Interviewer: An aspartate sits in an acidic loop of our target, a RecQ-1-like helix-turn-helix domain-containing protein from Flavobacteriia. The target sequence is: MSFKILIENCPLDDIAQAKGLTTNDLIKEMEQIVFSGTKLNLGYWVDEILDEDQQEELQDYFLQSDSDDIETASAAFDGDYEEEELRLYRIKFISEVAN

The starting design, a 90-residue minibinder, is: SEKELEALLEFQGKVLNLLARVRAHMGPPKKEFEKLSKKLLELLKKVKSPEERERVVNFARREVKEAIEAGSKDWKKVIRKIINFVKSLL

How does it meet that aspartate?

Designer: All structures and binding effects here are computed, so however plausible, they remain unmeasured predictions. The aspartate is the target's Asp66, and the binder reaches it with Arg21 from helix 1 and Arg61 and Lys65 from helix 3. Helix 1 also lies across a hydrophobic patch formed by the target's Phe35, Phe93, Ile94, Val97 and Ala98.

Interviewer: We compare each variant with the reference, the best design so far. What does K14H do?

Designer: It scores above the starting design and becomes the reference. In helix 1, the binder's Lys14 forms salt bridges with the target's Asp68 and Asp69, whereas histidine rests against Asp68 and hydrogen-bonds to it. The binder also gains a salt bridge from Arg61 to Asp68 and a hydrogen bond from Gln12 to the target's Phe35 backbone, so the benefit may be partly indirect.

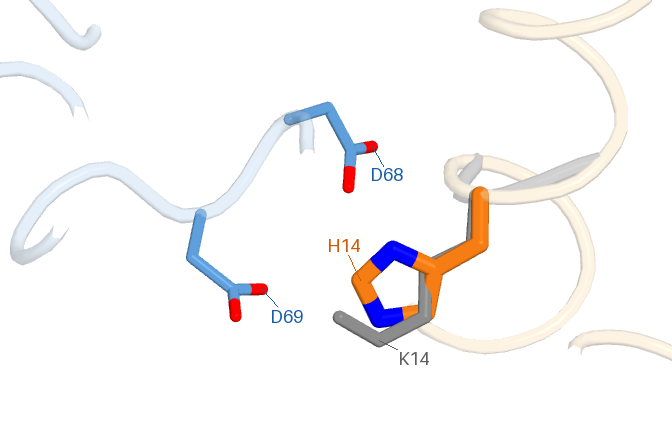
K14H beside the target's Asp68 and Asp69, with the old side chain gray, the new one orange and target residues blue. Dashes in these pictures mark polar contacts in a single prediction; only those that persist from model to model count as bonds in the text.

Interviewer: And K65L, in helix 3?

Designer: The predicted effect is strongly negative. The binder's Lys65 lies against the target's Asp66 and pairs with its charge; with leucine, the binder cannot be placed reliably. Presumably a hydrocarbon side chain leaves that carboxylate poorly compensated.

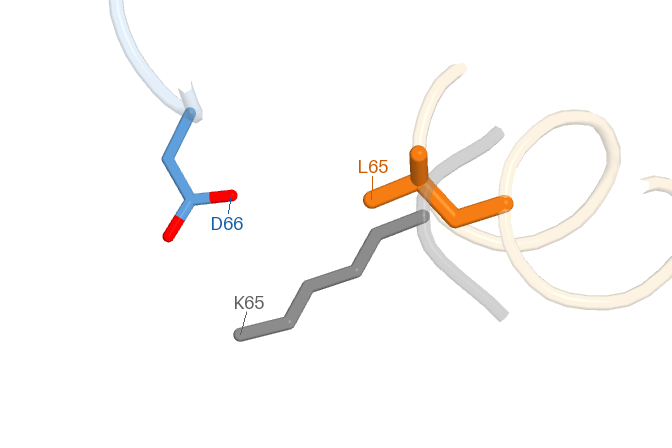
K65L with the target's Asp66.

Interviewer: What about L9K, early in helix 1?

Designer: It is predicted to destabilize the complex. The binder's Leu9 nestles against the target's Gln32, Phe35 and Ser36. Lysine keeps Gln32 and Ser36 but loses the aromatic ring, probably a better partner for leucine. The binder's Gln12 and Arg23 also lose hydrogen bonds to the backbone of the target's Phe35 and Val97, respectively.

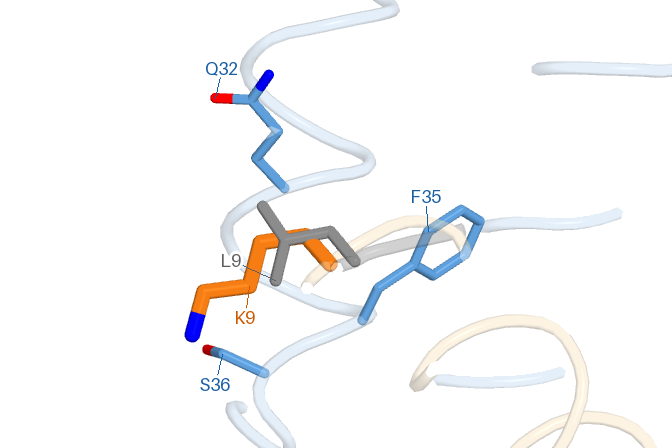
L9K with the target's Gln32, Phe35 and Ser36.

Interviewer: How does H14K+N17H+R55E fare?

Designer: It scores above the reference and replaces it. The restored Lys14 regains its salt bridges to the target's Asp68 and Asp69. Where the binder's Asn17 leans on the target's Asp68 and Ile94, His17 lies against Ser67 and Asp68 and hydrogen-bonds to the backbone of Phe62 and Ser65. Position 55, in helix 3, has no lasting target contact either way. Histidine's bonds are an attractive explanation, but no substitution here is tested alone.

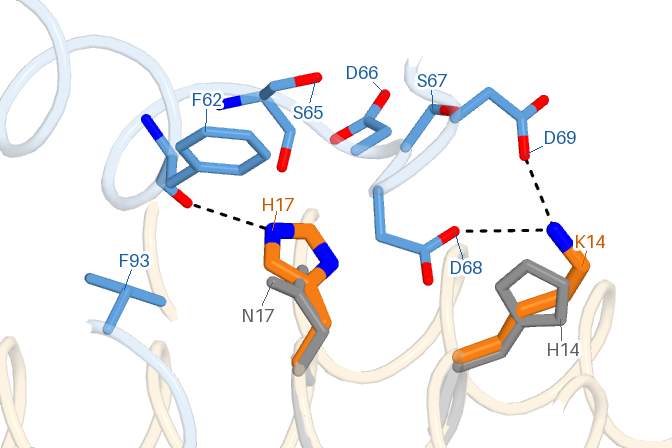
N17H and H14K near the target's Phe62, Ser65 to Asp69, and Phe93.

Interviewer: What happens with A20V, in the middle of helix 1?

Designer: This variant scores far below the reference. The binder's Ala20 fits against the target's Phe93, Val97 and Ala98. Valine retains Phe93 and Val97, but both it and the binder's Leu16 lose contact with Ala98. The space seems too tight for a branched side chain, which may hold the helix away.

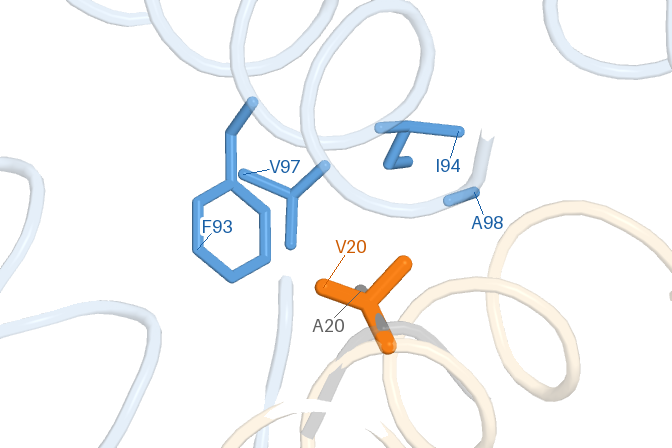
A20V with the target's Phe93, Ile94, Val97 and Ala98.

Interviewer: And K14E+R21P+R23I, all in that helix?

Designer: The predicted effect is negative and large, and no trustworthy arrangement of the complex emerges. In the reference, the binder's Arg21 pairs with the target's Asp66 and hydrogen-bonds to the backbone of Leu63, Gln64 and Ser65, while Arg23 bonds to the backbone of Val97 and Ala98. Neither replacement side chain can do that, and proline also disrupts helices. Glu14 meanwhile brings negative charge toward the target's Asp68 and Asp69. Any of these could contribute.

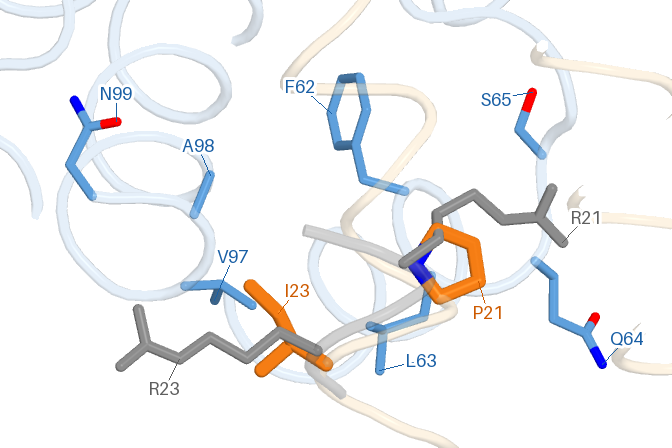
R21P and R23I, laid onto the earlier design's pose, with the target's Phe62 to Ser65 and Val97 to Asn99.

Interviewer: Where does L18M+R23A+L41I land?

Designer: It scores well below the reference, by a wide margin. The binder's Met18 makes fuller contact with the target's Asp66 than leucine does, and Ile41 in helix 2, like Leu41, only grazes the target's Ser36 and Gly37. Ala23 touches the target's Val97 but lacks arginine's hydrogen bonds. The binder's Lys14 also loses its salt bridge to Asp69, and its Lys30 approaches the target's like-charged Lys39. Removing Arg23 may matter, but its share cannot be separated.

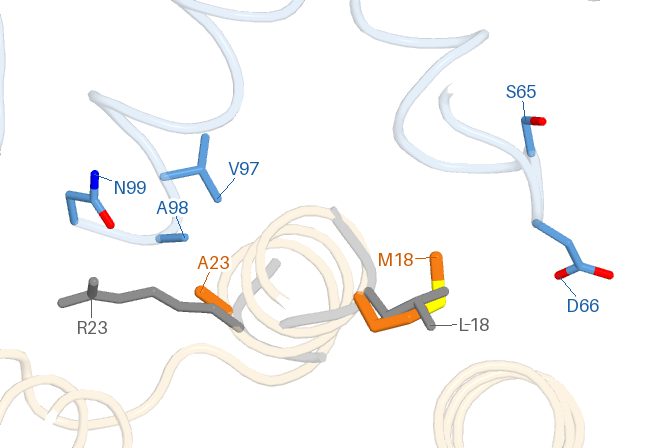
R23A and L18M with the target's Ser65, Asp66 and Val97 to Asn99.

Interviewer: What does R21A do by itself?

Designer: It is predicted to destabilize the complex severely. Alanine makes no sustained contact, giving up arginine's salt bridge to the target's Asp66 and its bonds to the backbone from Leu63 to Ser65. The binder's His25 also loses its hydrogen bond to Leu63. A new salt bridge between the binder's Glu6 and the target's Lys28 evidently cannot compensate. Arginine's reach and its hydrogen-bond donors seem well suited to the carbonyls exposed where the target's helix ends.

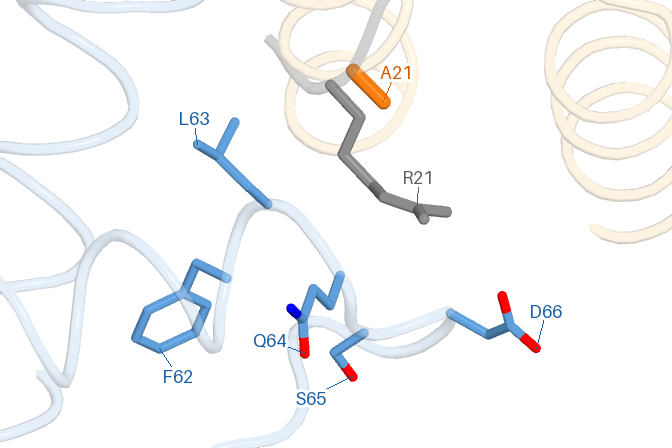
R21A with the target's Phe62 to Asp66.

Interviewer: And R21E?

Designer: Glutamate scores far below the reference, with no dependable binding position. It cannot donate arginine's hydrogen bonds to the target's backbone carbonyls, and its charge would be expected to repel Asp66.

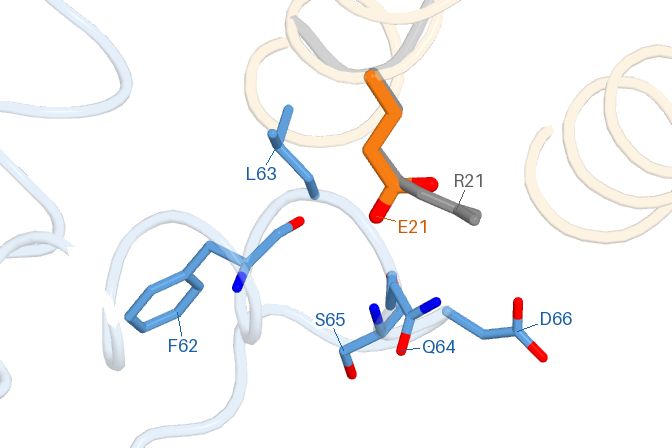
R21E, laid onto the earlier design's pose, with the target's Phe62 to Asp66.

Interviewer: What about A24M, a turn further along?

Designer: The predicted effect is about neutral, so the reference stays. The binder's Ala24 touches the target's Leu63, and methionine also reaches Val97, while the binder's Arg23 loses its bond to the Ala98 backbone. There appears to be room here, but filling it brings no net gain.

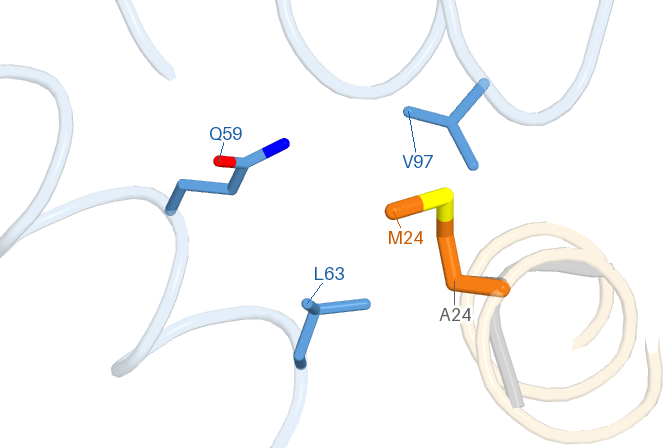
A24M with the target's Gln59, Leu63 and Val97.

Interviewer: How does L9K+R21L+F33H compare?

Designer: It is predicted to destabilize the complex greatly. The binder's Lys9 no longer holds the surface around the target's Phe35. Leu21 touches the target's Asp68 in place of arginine's polar network, and His33 in helix 2 loses phenylalanine's faint contact with Ala98. L9K is unfavorable alone, as are other replacements of Arg21, so both probably contribute; the effect of F33H is unresolved.

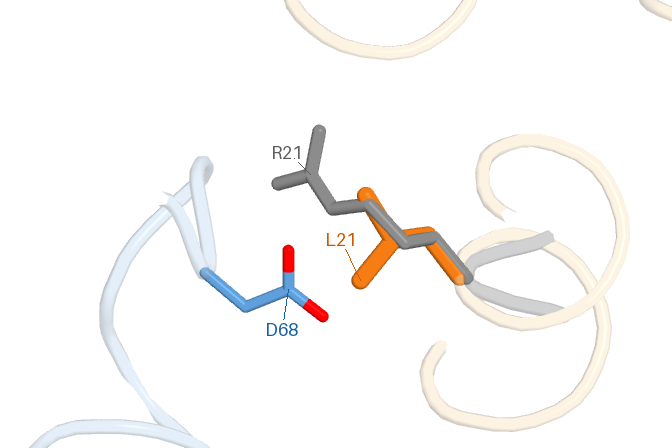
R21L with the target's Asp68, the old binder laid onto the new pose.

Interviewer: And R21S?

Designer: Again the predicted effect is strongly negative, and the binder's placement is uncertain. Serine can donate a hydrogen bond, but it is uncharged and probably too short to span the target's Leu63 to Asp66 as arginine does. Polarity alone seems insufficient.

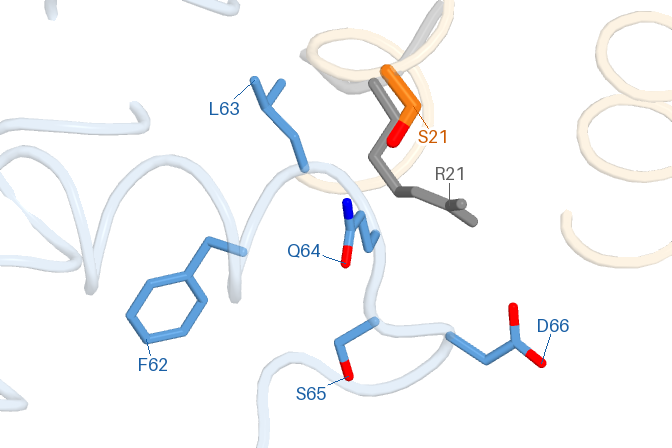
R21S with the target's Phe62 to Asp66.

Interviewer: What does S37K do in helix 2?

Designer: It is predicted to stabilize the complex, and this variant becomes the reference. The binder's Ser37 has no persistent target contact, whereas lysine hydrogen-bonds to the target's Asn99 and the backbone of Ala98. The binder's Leu16 and Arg23 lose their own contacts with Ala98, but lysine's reach to the end of the target chain apparently outweighs that.

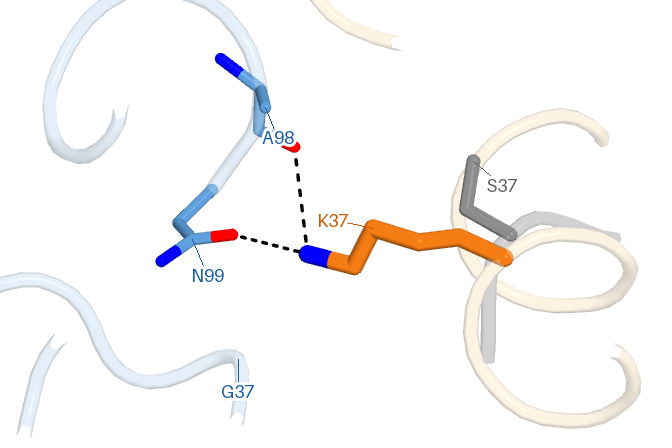
S37K with the target's Gly37, Ala98 and Asn99.

Interviewer: And L41K, on the same helix?

Designer: That scores below the new reference. The binder's Leu41 only brushes the target's Ser36 and Gly37, while lysine hydrogen-bonds to the Ser36 backbone, and the binder's Leu16 regains contact with Ala98. These gains do not explain the decline.

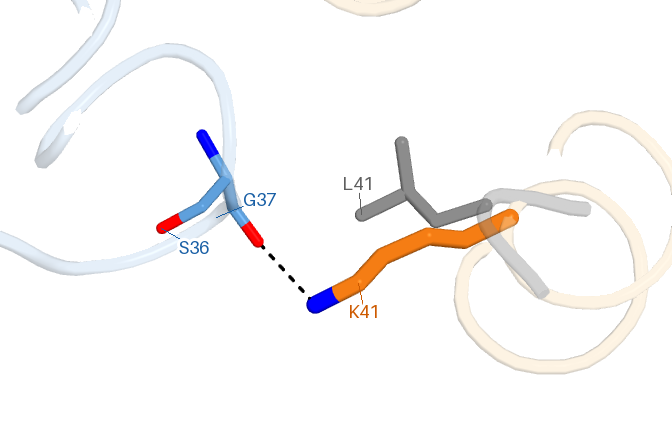
L41K with the target's Ser36 and Gly37.

Interviewer: What comes of A20D?

Designer: The predicted effect is heavily negative, with no convincing docked structure. Aspartate would put a larger, charged group where the binder's alanine meets the target's Phe93, Val97 and Ala98. Together with the valine result, this suggests a position that needs to be small as well as nonpolar.

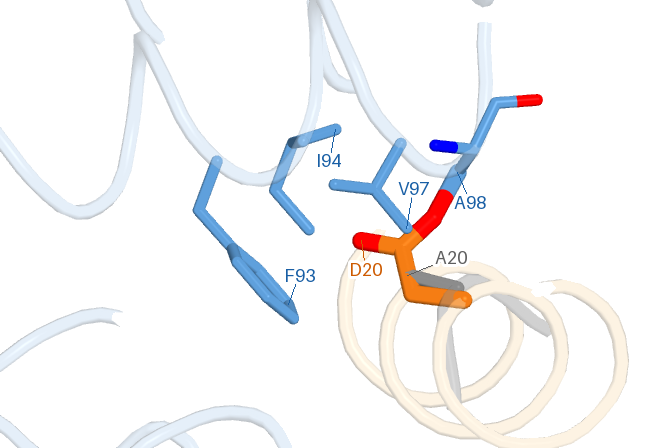
A20D with the target's Phe93, Ile94, Val97 and Ala98.

Interviewer: How about L41D?

Designer: It is predicted to destabilize the complex. Of leucine's light contacts, aspartate keeps only the one with the target's Gly37. The binder's Leu9 loses the target's Ser36, Lys37 loses its bond to the Ala98 backbone, and Arg23 switches its bond from Val97 to Ala98. Since either charge at position 41 is unfavorable, leucine may help by supporting the binder's own hydrophobic packing.

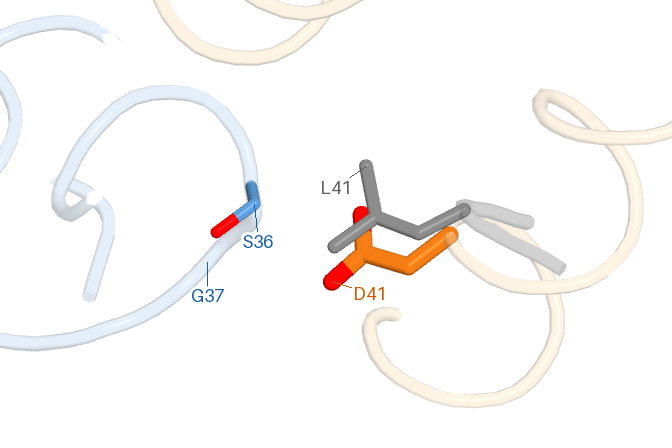
L41D with the target's Ser36 and Gly37.

Interviewer: And L18P, in helix 1?

Designer: Proline scores far below the reference and leaves the binding geometry unresolved. The binder's Leu18 has only a marginal contact with the target's Asp66, so losing it seems an unlikely cause. More probably, proline, which lacks a backbone NH, distorts the helix between His17 and Arg21.

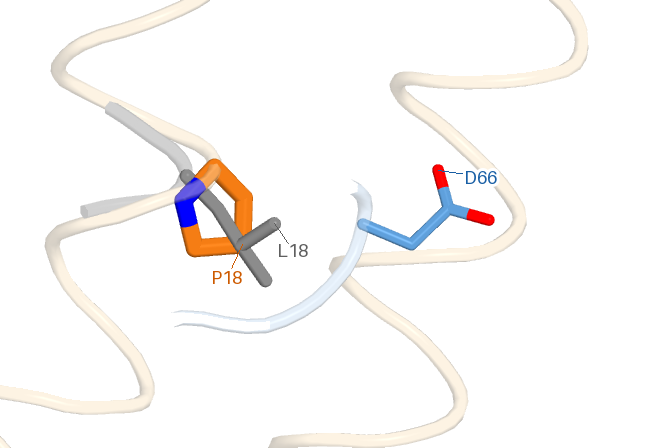
L18P, laid onto the earlier design's pose, with the target's Asp66.

Interviewer: Which design comes out best overall?

Designer: The one carrying N17H+S37K+R55E, with position 14 back to lysine. It scores far above the start, and its interface is predicted with confidence. Its sequence is: SEKELEALLEFQGKVLHLLARVRAHMGPPKKEFEKLKKKLLELLKKVKSPEEREEVVNFARREVKEAIEAGSKDWKKVIRKIINFVKSLL

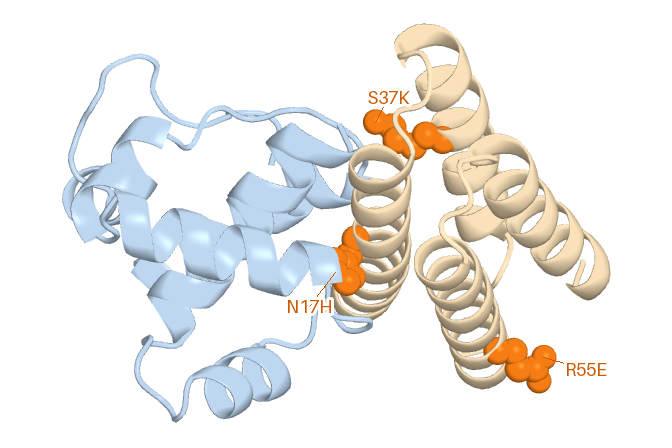
The final complex, with the target pale blue, the binder pale orange and side chains that differ from the start as orange spheres.

Interviewer: What does this target want from a binder?

Designer: At the acidic loop, the predictions favor positive side chains and hydrogen-bond donors. The binder's Arg21 and Lys65 pair with the target's Asp66, and every tested replacement of either scores far lower. The binder's Arg61 and His25 add bonds to the target's backbone, as does His17, although its benefit is never isolated. At position 14, either lysine or histidine can engage Asp68.

At the hydrophobic patch, they favor the binder's Leu9 against the target's Phe35 and a small Ala20 against Phe93, Val97 and Ala98, with Leu16 contacting Phe35 and Ile94. At the target's chain end, the binder's Lys37 helps and Arg23 supplies another backbone bond. Position 24 tolerates methionine without gain.

The predictions argue against bulk or charge at binder position 20, lysine at 9, either charge at 41, removing the positive charges beside the target's Asp66, and proline within helix 1.